Client: A lysine on one helix stands out in this site, with two aromatic rings and an aspartate from my nanobody gathered around it. The target is a putative transcriptional regulator from Microscilla.

Target sequence: MNTVEQIIEKIKQIRKERKIKQEALAKAIGVTTGQYSHYETLKTEISLSNFLKILAYFEMSVKDFFMLDSATISKENLDEVIQRLESLRDGNE

Starting nanobody: QVQLVESGGGSVQAGGSLRLSCAASGSLSSIFALGWYRQAPGKQRELVAAIWFDDTPNYADFVKGRFTISRDNAKNTVYLQMNSLKPEDTAVYYCKAMKLSGGSDLGWDHYWGQGTQVTVSS

A model of the two together, with the target as the first chain:
């Protein structure tokens, strides 16, 4: 399972655990419910920006997101995500 | 650090309008969202509206099209236009900034303004 698939599975898990409907999350990040459904079904790849909005909505750090429950994101994928987020924060691409 | 200064609060009759402003200053790199929360007496602070770094707005359900958030990036100022005000909107309104922190956790740093009182009379 690639990094995007791992991220989406965890997002879906957290959303369901908190009893948040797809419509509510779609509204929060500024996409249609249909577009959000495509993220969760992997029909459309979620952008890094929309991933960060979801983490902000969940009030979770990147570290906490990847450390939740027994479904562990690989260390290599986590390091890659962290490096890209640090570049975005600093304005480097 | 980020400093936030609110203005535009006051008293208004039900059905009236107010425009809140929040000027941001300080270390403004990596600001991910700017927005407004409110707290009525005896209630918890709640989100009213926020604007993401890409200018995408986010509104609480109770806003129902009555409020509009916008941002002037040149002035580093976020606005909340409040129309069709109701007595239930009476609260202290707080500006909030959310930054992606630089720590190993890549978490969120939150900064708050001092608050501005909004009072809506019936």
């Amino acid at each position: 399972m690639n990094t995007v698939e791992q991220i989406i599975e965890k997002i879906k898990q957290i959303r369901k655990e908190r009893k948040i409907k797809q419509e509510a999350l779609a509204k929060a990040i500024g996409v249609t419910t249909g577009q959000y459904s495509h993220y969760e079904t992997l029909k459309t790849e979620i952008s890094l920006s929309n991933f960060l909005k979801i983490l902000a909505y969940f009030e979770m750090s990147v570290k906490d997101f990847f450390m939740l429950d027994s479904a562990t994101i690989s260390k290599e994928n986590l390091d890659e995500v962290i490096q890209r987020l640090e570049s975005l924060r600093d304005g480097n691409e | 650090q980020v400093q936030l200064v609110e203005s535009g609060g006051g008293s208004v009759q039900a059905g009236g309008s107010l425009r809140l402003s929040c000027a941001a200053s300080g270390s403004l790199s990596s600001i991910f969202a700017l927005g407004w929360y409110r707290q009525a007496p005896g209630k918890q602070r709640e989100l009213v509206a926020a604007i993401w770094f890409d200018d995408t707005p986010n509104y609480a359900d109770f806003v129902k099209g009555r409020f509009t958030i916008s941002r002037d990036n040149a002035k580093n100022t976020v606005y909340l236009q409040m129309n069709s005000l109701k007595p239930e909107d009476t609260a202290v309104y707080y500006c909030k900034a959310m930054k992606l922190s630089g720590g190993s956790d890549l978490g969120w740093d939150h900064y708050w303004g001092q608050g501005t009182q909004v009072t809506v009379s019936s």

Consultant: That is target K53, which lies against binder F32 and W52 and forms a salt bridge with D54. Every structure and binding outcome here is predicted rather than measured. Numbering runs sequentially along each chain, and each step builds on the current lead, initially your starting nanobody.

Client: Is P57→A + N58→E, in CDR2, worse at binding than the current lead?

Consultant: Yes, it is predicted to be worse. Binder P57 has no lasting contact, while N58 rests on target A28. The variant has no reliable placement, so a changed loop shape and an unwelcome charge both remain possible causes.

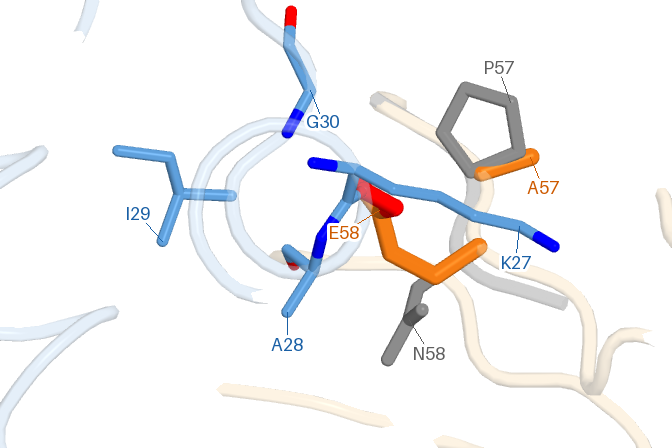
P57→A + N58→E near target K27, A28, I29 and G30, with old side chains gray, new ones orange and target residues blue. These views use one predicted model apiece and draw its polar contacts as dashes; only those that persist from model to model count as bonds in the text.

Client: What's the likely effect of W52→S + G107→D, in CDR2 and CDR3?

Consultant: Likely a loss in binding. Binder W52 covers target K53 and A56 and hydrogen-bonds to the A28 backbone; binder G107 grazes target S61. No convincing complex emerges. Serine cannot replace that broad ring, though losing glycine's flexibility may also matter.

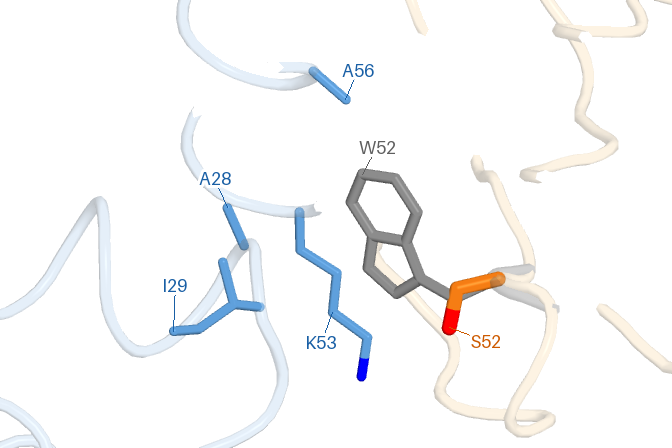
W52→S, overlaid on the earlier pose, with target A28, I29, K53 and A56.

Client: Briefly: L106→T in CDR3, and binding?

Consultant: Impairs it, by prediction. The leucine nestles among target V62, I82, L85 and E86, its backbone bonded to that of V62. Shorter, polar threonine probably suits this largely greasy patch poorly, and the variant's placement is uncertain.

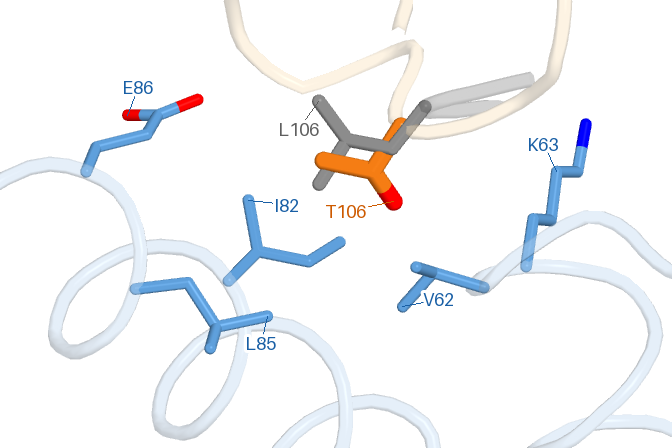
L106→T among target V62, I82, L85 and E86.

Client: What is the expected outcome of D105→R, next door?

Consultant: Probably diminished binding. The aspartate lies against target K63, with a hydrogen bond between their backbones. Arginine would put a positive charge beside that lysine, but without a dependable pose, repulsion is only an inference.

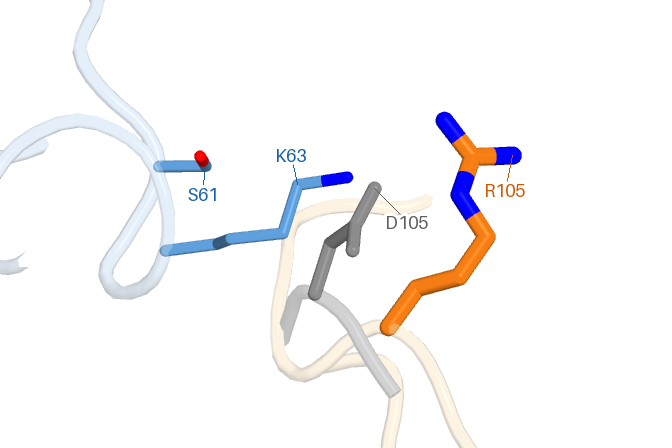
D105→R beside target S61 and K63.

Client: True or false: F53→Q, in CDR2, would outperform the current lead.

Consultant: False, they are predicted to tie, so the lead stays. Glutamine gives up the ring's contact with target S49, while backbone hydrogen bonds appear from binder Y59 to target K27 and binder D105 to target V62. These may offset the loss.

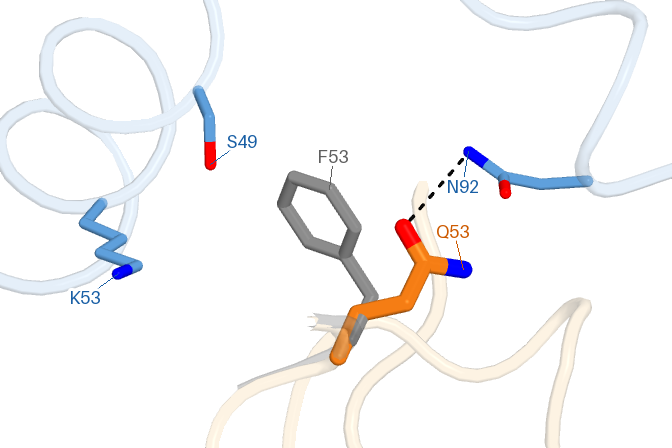
F53→Q with target S49, K53 and N92.

Client: How does Y59→R + G102→R, in CDR2 and CDR3, change binding?

Consultant: It leaves predicted binding as is, and the pair is set aside. Binder position 59 loses a faint touch on target K27, and 102 only brushes target R89 either way. Neither arginine finds a firm partner.

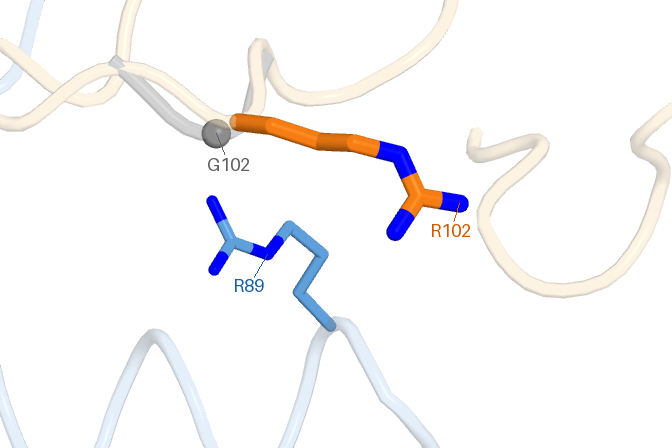
G102→R beside target R89.

Client: Is G102→R + H110→I, both in CDR3, worse than the current lead?

Consultant: No, it is predicted to bind better, and both mutations carry forward. Binder I110 leans on target E59, where histidine had no stable contact. That glutamate also gains a salt bridge from binder K96 and packing from W108. Binder R102 still just skims target R89, so the gain plausibly arises around E59, though H110→I is never tested alone.

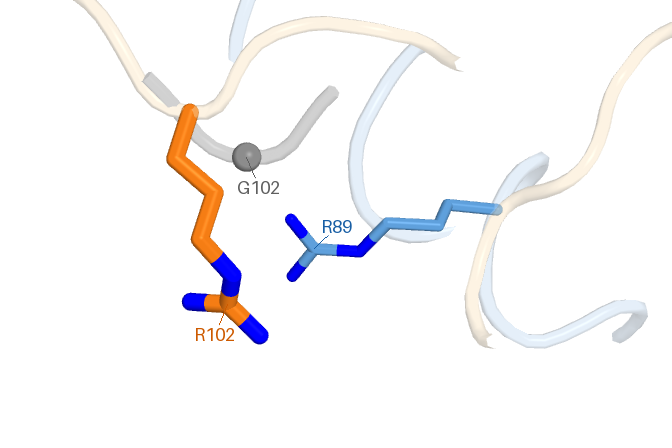
G102→R with target R89.

Client: What's the likely effect of K96→N + M98→V, in CDR3?

Consultant: Likely a large loss in binding, with no trustworthy pose. Neutral asparagine cannot keep the salt bridge to target E59, and valine may fall short of target A56, which methionine reaches. Their shares cannot be separated.

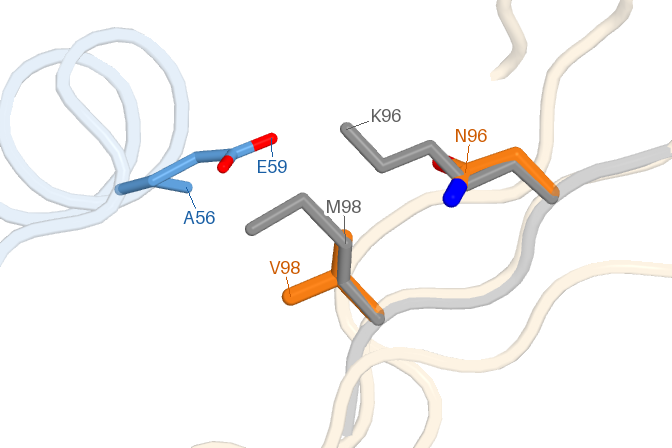
K96→N + M98→V, overlaid on the earlier pose, with target A56 and E59.

Client: Briefly: W108→F in CDR3, and binding?

Consultant: Impairs it severely, in the prediction. Tryptophan spans target L55, A56 and E59 and hydrogen-bonds to the M60 backbone. Phenylalanine is smaller and lacks the ring NH, which may be why the variant finds no clear seat.

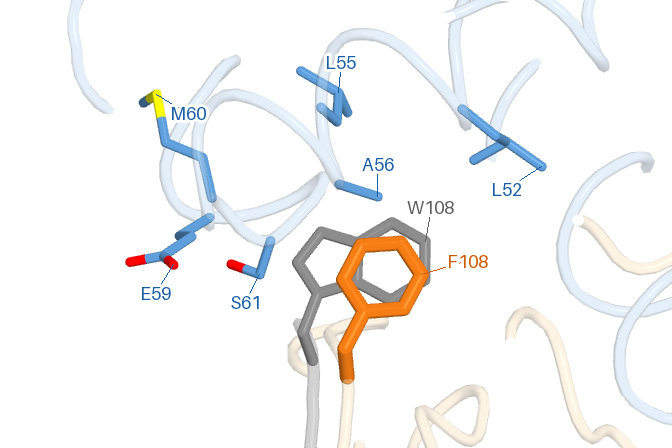
W108→F among target L55, A56, E59 and M60.

Client: What is the expected outcome of L100→M, also in CDR3?

Consultant: Probably improved binding, making this the current lead. Leucine hardly reaches target L85, whereas methionine settles against target L52 and R89. Its flexible, unbranched chain seems better able to bridge those helices.

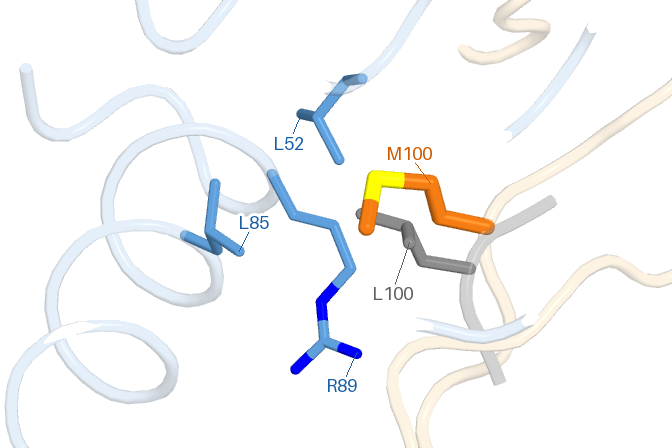
L100→M with target L52, L85 and R89.

Client: True or false: F32→Y, in CDR1, would outperform the current lead.

Consultant: False, it is expected to underperform. Both rings contact target L52, K53 and A56. Tyrosine even adds a hydrogen bond to the K53 backbone, and binder W108 gains packing on target M60. The contacts don't explain this loss.

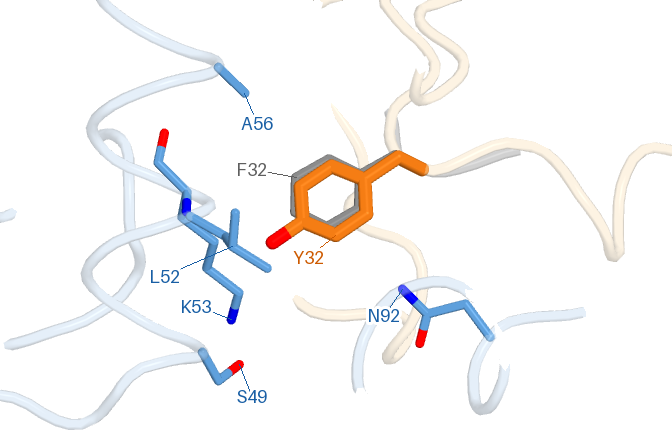
F32→Y against target L52, K53 and A56.

Client: How does N58→G + G103→F, in CDR2 and CDR3, change binding?

Consultant: It sharply erodes predicted binding, leaving the pose unresolved. Binder 58 loses the side chain that meets target A28. Binder G103 hydrogen-bonds through its backbone to target R89, an arrangement a bulky ring could disturb. Either could be responsible.

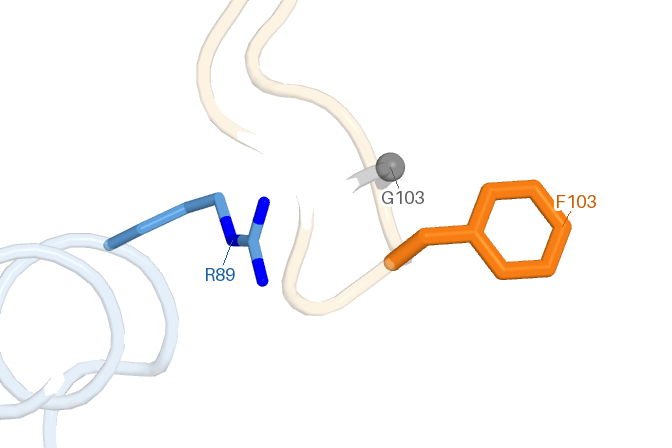
G103→F, overlaid on the earlier pose, beside target R89.

Client: Is F32→L + G107→L worse than the current lead?

Consultant: Yes, far worse by prediction, with no credible docking. Leucine at binder 32 replaces the ring lying on target L52, K53 and A56. At binder 107, it adds bulk near target S61, possibly straining the loop between binder L106 and W108.

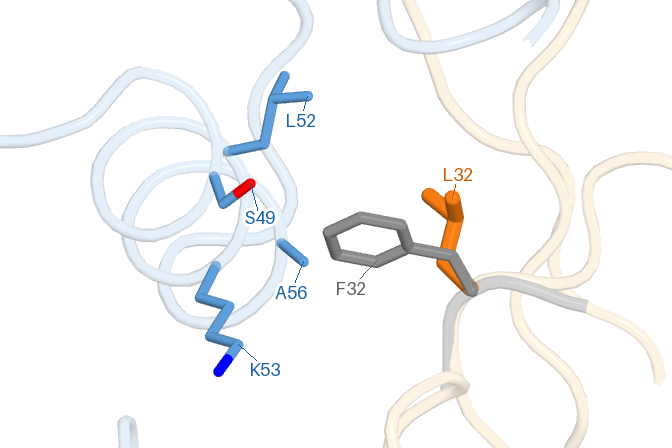
F32→L, overlaid on the earlier pose, with target S49, L52, K53 and A56.

Client: What's the likely effect of T56→I + L106→F, in CDR2 and CDR3?

Consultant: Likely no real change, so neither is kept. Either residue at binder 56 only grazes target I29, G30 and K53. Phenylalanine preserves leucine's backbone bond and its contacts with target V62, I82, L85, E86 and R89, suggesting that this patch accepts either large hydrophobic residue.

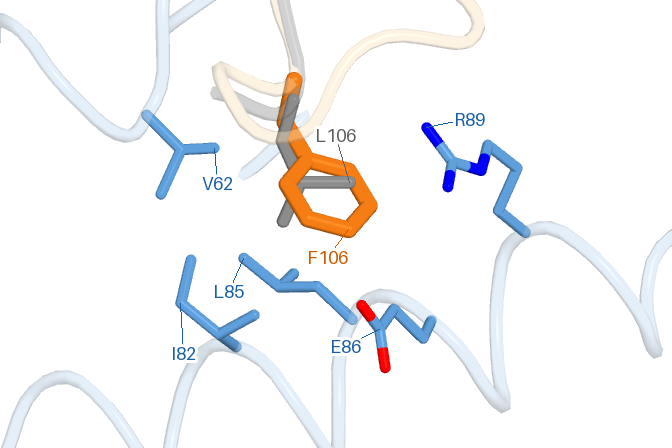
L106→F among target V62, I82, L85, E86 and R89.

Client: Briefly: F32→L + G107→V, and binding?

Consultant: Impairs it greatly, as modelled. Again the ring on target L52, K53 and A56 goes, along with the glycine near target S61, and no reliable pose remains. Both F32→L variants also replace binder G107, so leucine alone cannot be blamed.

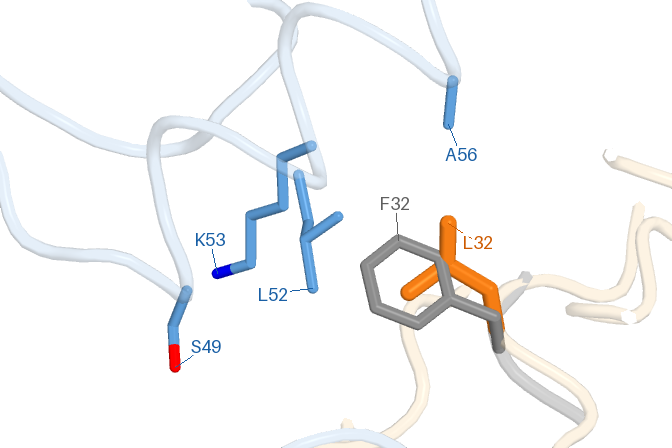
F32→L, superimposed on the earlier pose, near target S49, L52, K53 and A56.

Client: What is the expected outcome of N58→I + M98→Q?

Consultant: Probably improved binding, and both join the current lead. Isoleucine keeps the contact with target A28, offering a nonpolar match for alanine. Glutamine still rests on target A56 and adds a hydrogen bond to its backbone, while binder W108 gains one to the target L55 backbone. Satisfying backbone groups near this helix's end may help, but neither mutation is isolated.

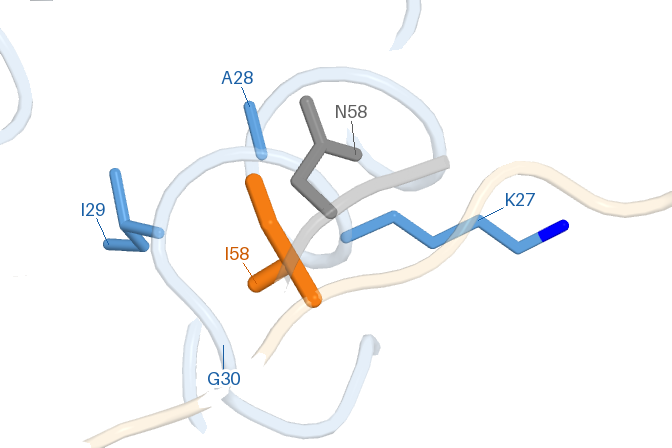
N58→I beside target K27, A28, I29 and G30.

Client: True or false: S29→T + F32→T + P57→T + Y59→S, across CDR1 and CDR2, would outperform the current lead.

Consultant: True, it is predicted to, and all four are kept. Binder T32 retains only target L52 of the ring's partners, but binder F53 now meets target L52 and K53, and binder T56 hydrogen-bonds to that lysine. The new residues at 29, 57 and 59 make no lasting contact.

Some contacts go: binder R102's salt bridge to target E93, G103's bond to target R89 and L106's packing on target L85. A smaller residue at 32 may let CDR2 close in, though the credit belongs to the set.

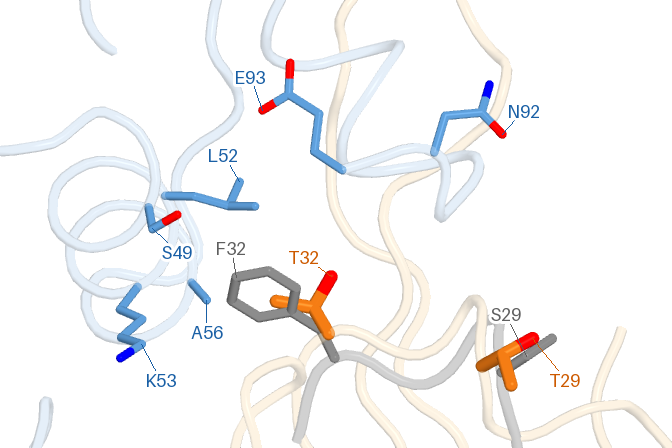
S29→T + F32→T with target L52, K53, A56, N92 and E93.

Client: How does S30→R + D105→Y, in CDR1 and CDR3, change binding?

Consultant: It erodes predicted binding heavily, and the pose becomes uncertain. Binder S30 lightly touches target R89, which could repel an arginine. Binder D105 pairs with the backbone of target V62 and K63, and tyrosine removes a negative charge beside that lysine. Both may contribute.

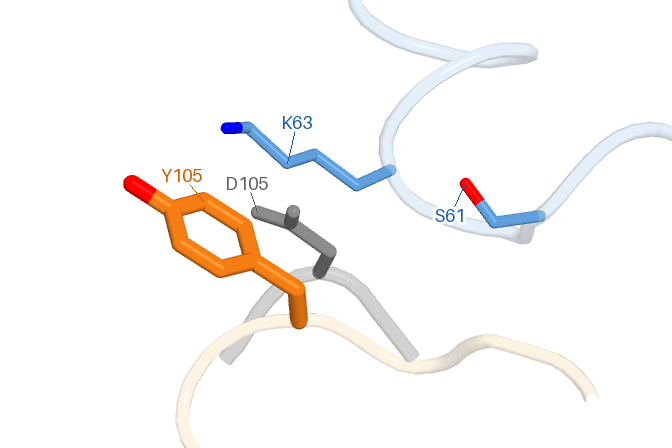
D105→Y beside target S61 and K63.

Client: Which design comes out best overall?

Consultant: The one carrying S29→T + F32→T + P57→T + N58→I + Y59→S + M98→Q + L100→M + G102→R + H110→I. It is predicted to bind far better than the start, with moderate confidence in its interface.

Final sequence: QVQLVESGGGSVQAGGSLRLSCAASGSLTSITALGWYRQAPGKQRELVAAIWFDDTTISADFVKGRFTISRDNAKNTVYLQMNSLKPEDTAVYYCKAQKMSRGSDLGWDIYWGQGTQVTVSS

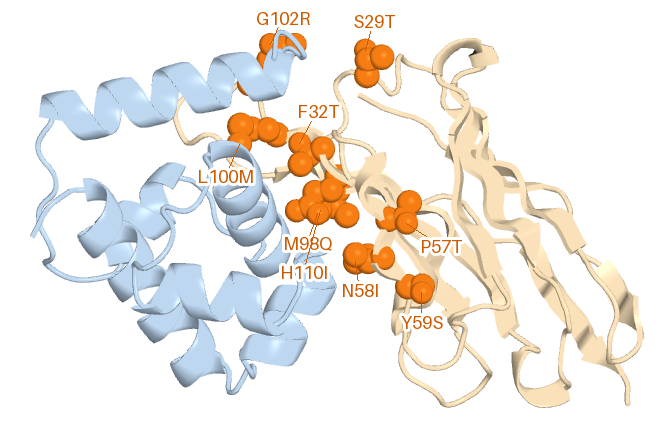
The final complex, with the target pale blue, the binder pale orange and side chains that differ from the start as orange spheres.

Client: So what does this target want from a binder?

Consultant: The predictions favor surrounding target K53 with aromatic and polar partners: binder W52 and F53 for packing, D54 for charge and T56 for a hydrogen bond. Nearby, binder I58 covers target A28, and binder D61 pairs with target K27.

In CDR3, they favor tryptophan at 108 and glutamine at 98, both combining packing with bonds to the target backbone, and lysine at 96 facing target E59. Methionine suits 100, between target L52 and R89, while leucine or phenylalanine suits 106, against target V62 and I82. Aspartate at 105 lies along target K63, and binder R102 ends up paired with target D90, although close to the positive R89.

They disfavor threonine at binder 106, phenylalanine at 108, arginine at 105 and tyrosine at 32, where threonine works in combination. They also argue for keeping binder W52, K96, G103 and G107, though that evidence comes only from paired mutations.